Mutational analysis of a minibinder against a Helicobacter DUF2018 family protein

The target was a DUF2018 family protein from Helicobacter, or possibly one domain of it. Its site combined helical surfaces with loops at both ends of the chain.

Target sequence: MDIFFEGTPLDKWKEIILNASPTLVGLELEALLERVAVYEALLEAQNIDIESAFKQYYFDEANKEILSAAKNNLAIDSMAKILGNYE

Starting 65-residue minibinder: MTRAERQVERVIRSFERAARRTSNLDRLFRLFASYLYFAYEANAISERVFERAVSRLERIYERYR

All structures and binding effects described here were computed, and none is an experimental observation. Each candidate carried mutations in the binder and was compared with its parent, the incumbent (the best design so far).

(1) Ser14→Asn was a predicted setback. In the binder's first helix, serine had hydrogen-bonded to the backbone of target Leu83 and Tyr86. Asparagine kept only the bond to Leu83, and binder Tyr35 lost contact with target Ile76. The shorter side chain may have fitted this stretch of backbone better.

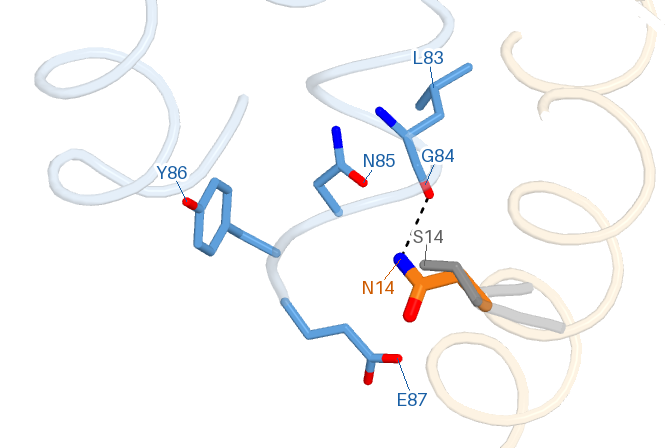
Ser14→Asn beside target Leu83 to Glu87, with the old side chain gray, the new one orange and target residues blue. Only one of the repeated predictions is pictured each time, with dashes for its possible hydrogen bonds; the text goes by what most predictions agree on, which may be fewer bonds.

(2) With Phe50→Tyr introduced, predicted affinity rose, and the candidate became the incumbent. Neither ring made lasting contact with the target from this third-helix position. Binder Arg3 gained a salt bridge to target Asp77, but the contacts did not explain how the added hydroxyl helped.

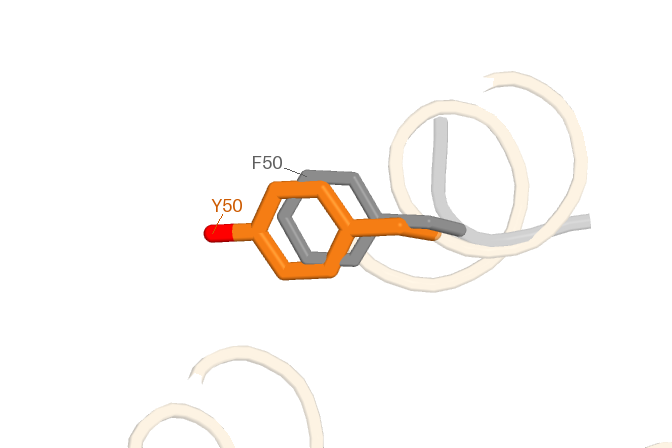
Phe50→Tyr, with no target residue near enough to be drawn.

(3) Modelled binding of the Gln7→Lys candidate was about level with the incumbent, which was retained. A hydrogen bond to target Asp77 became a salt bridge, while contact with target Ala80 and the bridge from binder Arg3 disappeared. Lysine may simply have replaced arginine as the acid's partner.

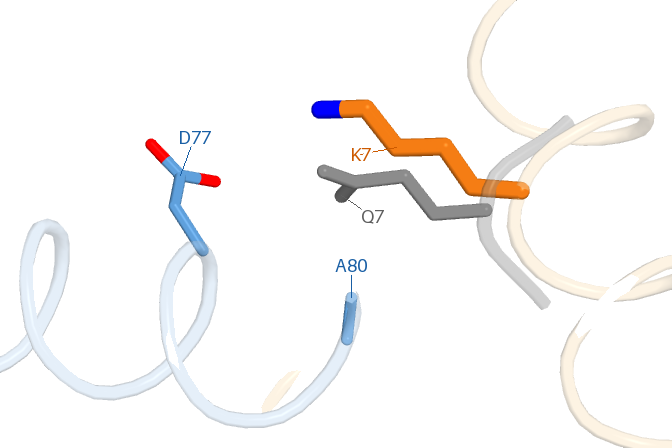
Gln7→Lys with target Asp77 and Ala80.

(4) Given Tyr37→Leu, computed binding dropped sharply. This second-helix tyrosine had rested against target Phe5, whereas leucine found no stable partner. Binder Ala33 and Phe38 also lost Phe5, suggesting that the ring helped hold the target's N-terminal loop against the helix.

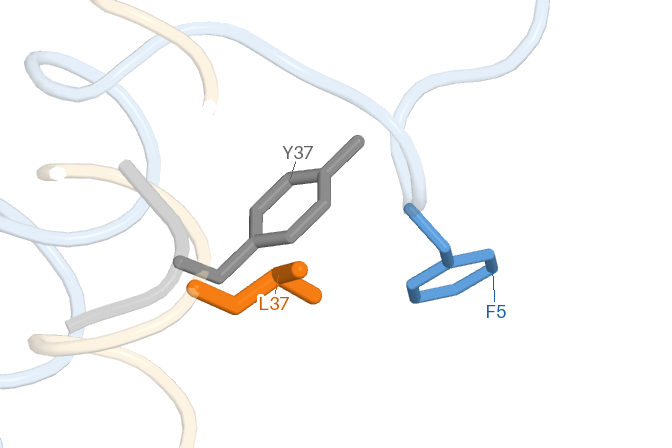
Tyr37→Leu with target Phe5.

(5) Arg3→Met had little predicted consequence for complex formation and was not kept. The neutral side chain gave up the salt bridge to target Asp77, and binder Gln7 lost its hydrogen bond to the same residue. These polar contacts apparently contributed little.

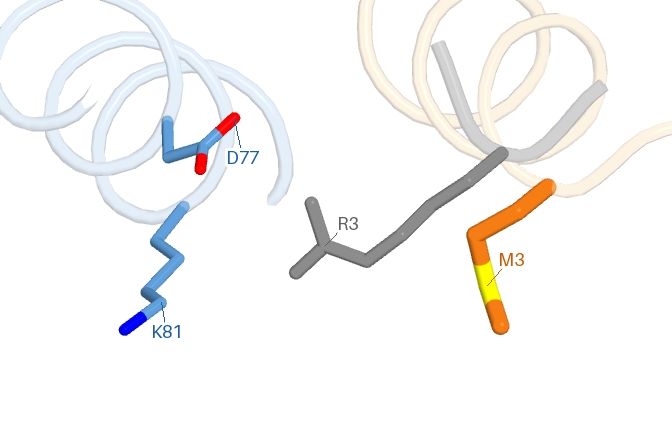
Arg3→Met with target Asp77 and Lys81.

(6) With Ala18→Gly/Leu31→Ile, the binder was expected to bind less tightly. Position 18 still only grazed the target's C-terminus, and isoleucine, like leucine, lay against target Ile16 and Leu83. The contacts thus offered no explanation. Both new residues favor helices less than those they replaced, but neither was tested alone.

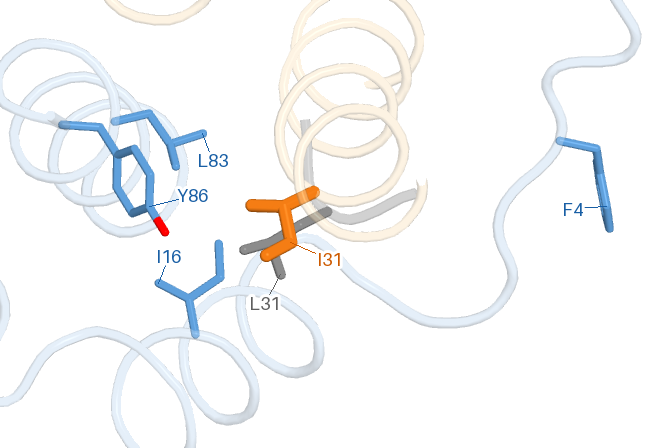
Leu31→Ile with target Phe4, Ile16, Leu83 and Tyr86.

(7) Tyr37→Arg was a setback in the prediction. Arginine merely brushed target Glu6, forming no salt bridge to offset the lost packing against target Phe5. Binder Phe38 also parted from target Phe5 and Gly7, again suggesting that the loop depended on a ring at position 37.

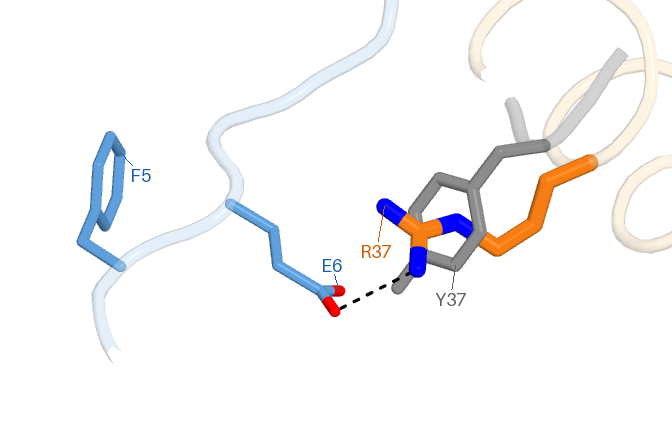
Tyr37→Arg with target Phe5 and Glu6.

(8) With Leu31→His/Ser34→Ala introduced into the second helix, computed affinity rose, and both mutations were carried forward. Histidine kept contact with target Ile16, left Leu83, and met Glu15 and Asn19, hydrogen-bonding to Glu15. Its polar ring plausibly suited this mixed surface. Alanine preserved the packing against target Phe5 and Lys12 and may have steadied the helix. Elsewhere, binder Ala33 reached target Ile3, while binder Arg3 and Val11 lost target Asp77 and Leu83, respectively. Neither mutation could be credited separately.

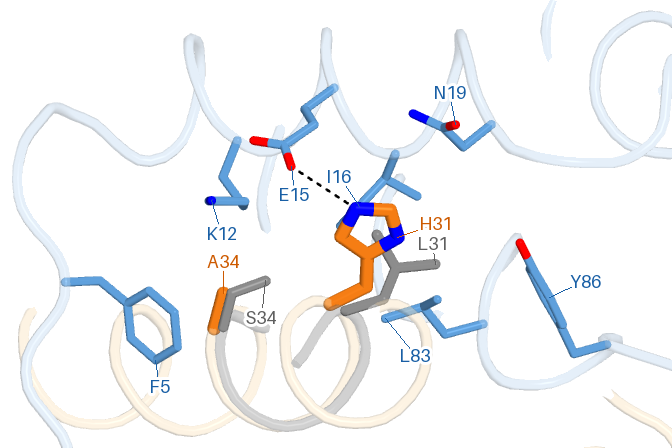
Leu31→His/Ser34→Ala with target Phe5, Lys12, Glu15, Ile16, Asn19 and Leu83.

(9) Modelled binding of the Tyr37→Phe/Phe38→Arg candidate showed a large loss relative to the incumbent. The binder could not be placed reliably, so its new contacts were unknown. Binder Phe38 had nestled among target Phe5, Gly7, Thr8, Pro9, Lys12 and Ile76. A positive charge there, near the lysine, may have been costly, although removal of the hydroxyl at position 37 could also have mattered.

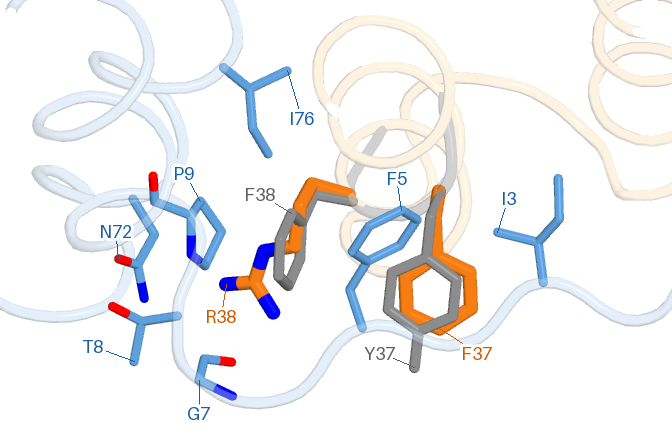
Tyr37→Phe/Phe38→Arg laid onto the incumbent's pose, with target Ile3, Phe5, Pro9 and Ile76.

(10) Given Ser14→Asn, now on the updated incumbent, predicted binding dropped again. This time the backbone bonds to target Leu83 and Tyr86 survived, and asparagine added packing against target Asn85 and Tyr86. Binder Arg3 and Arg10 gained polar contacts, but binder Ala18 and His31 lost packing against target Tyr86 and Glu15, respectively. Accommodating the larger residue may have disturbed the fit elsewhere.

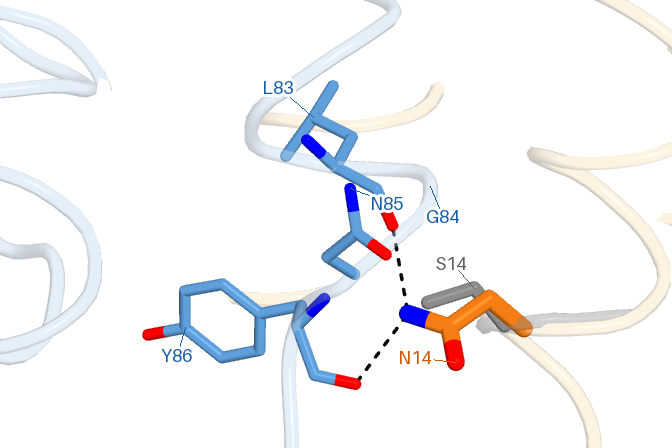
Ser14→Asn with target Leu83 to Tyr86.

(11) The predicted consequence of Gln7→Asp for complex formation was a gain, making this the incumbent. Aspartate stayed against target Ala80 but exchanged a hydrogen bond to target Asp77 for a normally unfavorable approach of like charges. The benefit may have been indirect: binder Arg3 regained its bridge to Asp77, binder Arg10 bonded to the backbone of Ala80, and binder Val11 again met target Leu83.

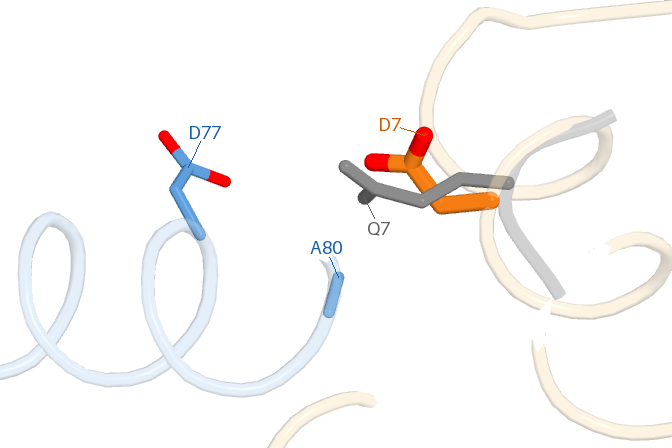
Gln7→Asp with target Asp77 and Ala80.

(12) With Arg30→Glu, the binder was expected to bind about as tightly, and the incumbent stood. Arginine had only skimmed target Phe5 and Glu15. Glutamate packed against Phe5 and formed a salt bridge with target Lys12, but sat near the like-charged Glu15, which lost its contacts with binder His31. These effects probably cancelled.

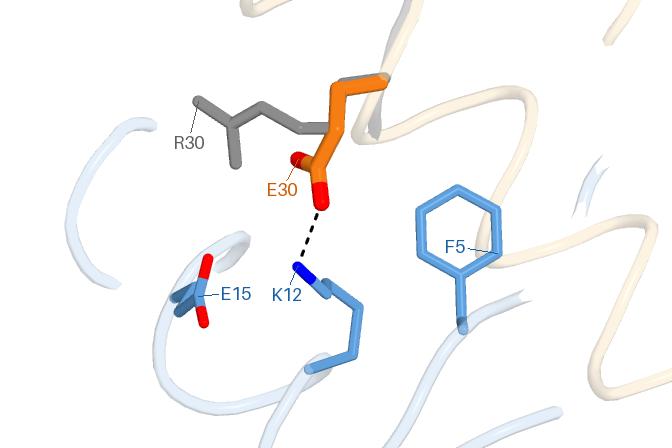
Arg30→Glu with target Phe5, Lys12 and Glu15.

(13) Ala34→Leu was a major predicted setback. Leucine still touched target Phe5 and Lys12, but binder Ala33 and Phe38 lost Phe5, and binder Tyr37 lost target Phe4. The added bulk probably displaced the loop, and a new contact between binder Phe29 and target Ile3 did not compensate.

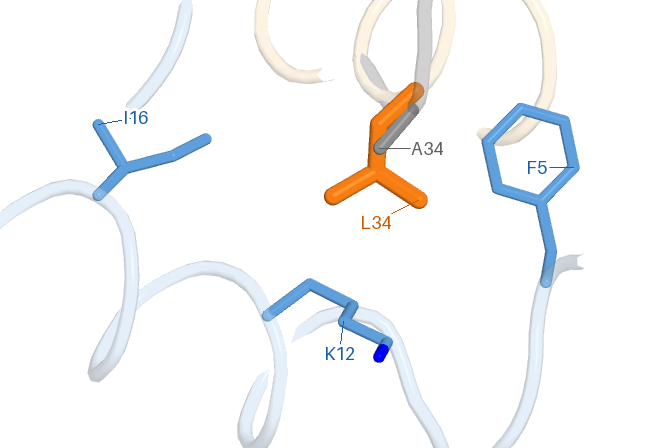
Ala34→Leu with target Phe5, Lys12 and Ile16.

(14) With Glu58→Ala introduced, computed affinity held roughly steady, and the mutation was not adopted. Shortening this third-helix side chain removed its contact with target Met1, a chain end that probably offered little anchorage.

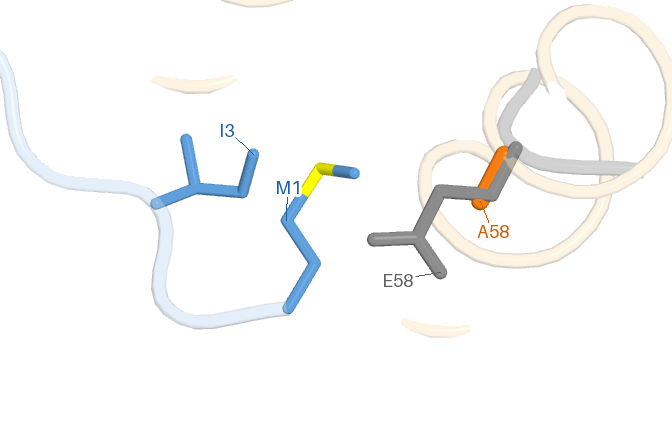
Glu58→Ala with target Met1 and Ile3.

(15) Modelled binding of the His31→Leu/Tyr35→Ile candidate fell far below the incumbent's, and no dependable arrangement of the complex emerged. Leucine could not reproduce histidine's hydrogen bond to target Glu15, and isoleucine probably could not span target Ile76, Met79, Ala80 and Leu83 as tyrosine had. Earlier designs had accommodated Leu31, which cast suspicion on Ile35 without isolating its effect.

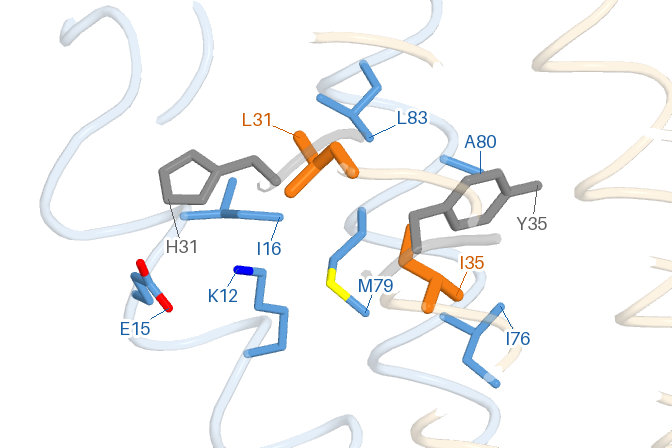
His31→Leu/Tyr35→Ile with target Glu15, Ile16, Ile76, Met79, Ala80 and Leu83.

(16) Given Arg3→Asp, predicted binding stayed about level, and arginine was retained. The salt bridge to target Asp77 vanished with no persistent contact in its place. As with methionine at this position, the bridge appeared dispensable.

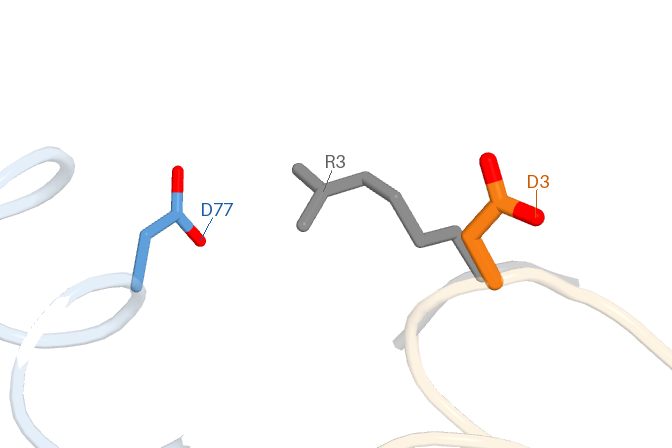
Arg3→Asp with target Asp77.

(17) Tyr35→Phe/Phe38→Ser made little difference to predicted complex formation and was not kept. Phenylalanine retained tyrosine's partners except target Leu83, while serine touched only target Pro9 and Ile76. Binder Arg27 lost its hydrogen bond to target Asn19, and binder His31 its packing against target Glu15. New bonds from binder Ser14 and Arg17 to the backbone of target Asn85 and Tyr86, respectively, may have compensated.

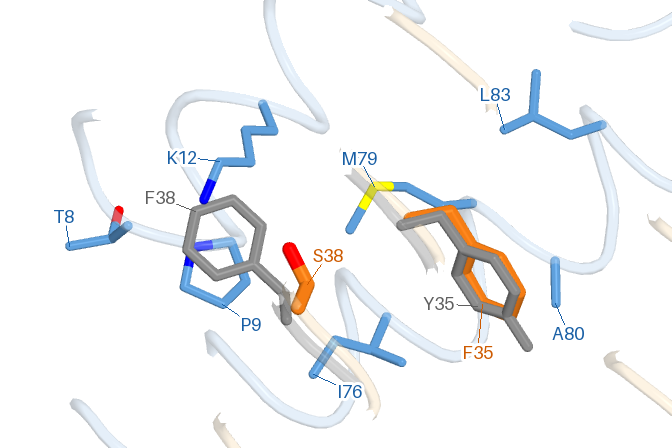
Tyr35→Phe/Phe38→Ser with target Pro9, Lys12, Ile76, Met79, Ala80 and Leu83.

The best design was candidate 11, carrying Gln7→Asp/Leu31→His/Ser34→Ala/Phe50→Tyr. It was predicted to bind far better than the starting design, and its interface was modelled with confidence.

Final sequence: MTRAERDVERVIRSFERAARRTSNLDRLFRHFAAYLYFAYEANAISERVYERAVSRLERIYERYR

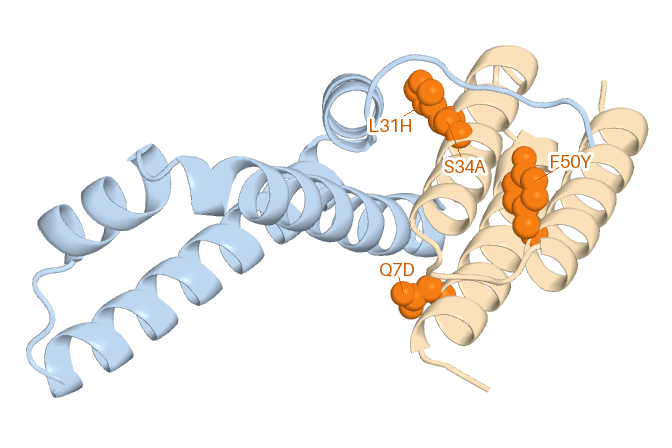
The final complex, with the target pale blue, the binder pale orange and side chains that differ from the start as orange spheres.

Overall, the predictions favored an interface carried by the binder's second helix. Against the target loop around Phe5, they favored aromatic Tyr37 and a small residue at position 34. Alanine there was beneficial together with His31, which bonded to target Glu15. A ring at binder position 35 covered the hydrophobic surface around target Met79, while binder Phe38, despite its extensive packing, could give way to serine when paired with Phe35. In the first helix, the predictions favored small, polar Ser14 against the target's C-terminal backbone. Binder Asp7 and Tyr50 were also favored, probably for indirect reasons, whereas positions 3, 30 and 58 tolerated changes of charge. The mutations to avoid, by these predictions, were Ser14→Asn, Ala34→Leu, Tyr37→Leu and Tyr37→Arg, along with the pairs Ala18→Gly/Leu31→Ile, Tyr37→Phe/Phe38→Arg and His31→Leu/Tyr35→Ile.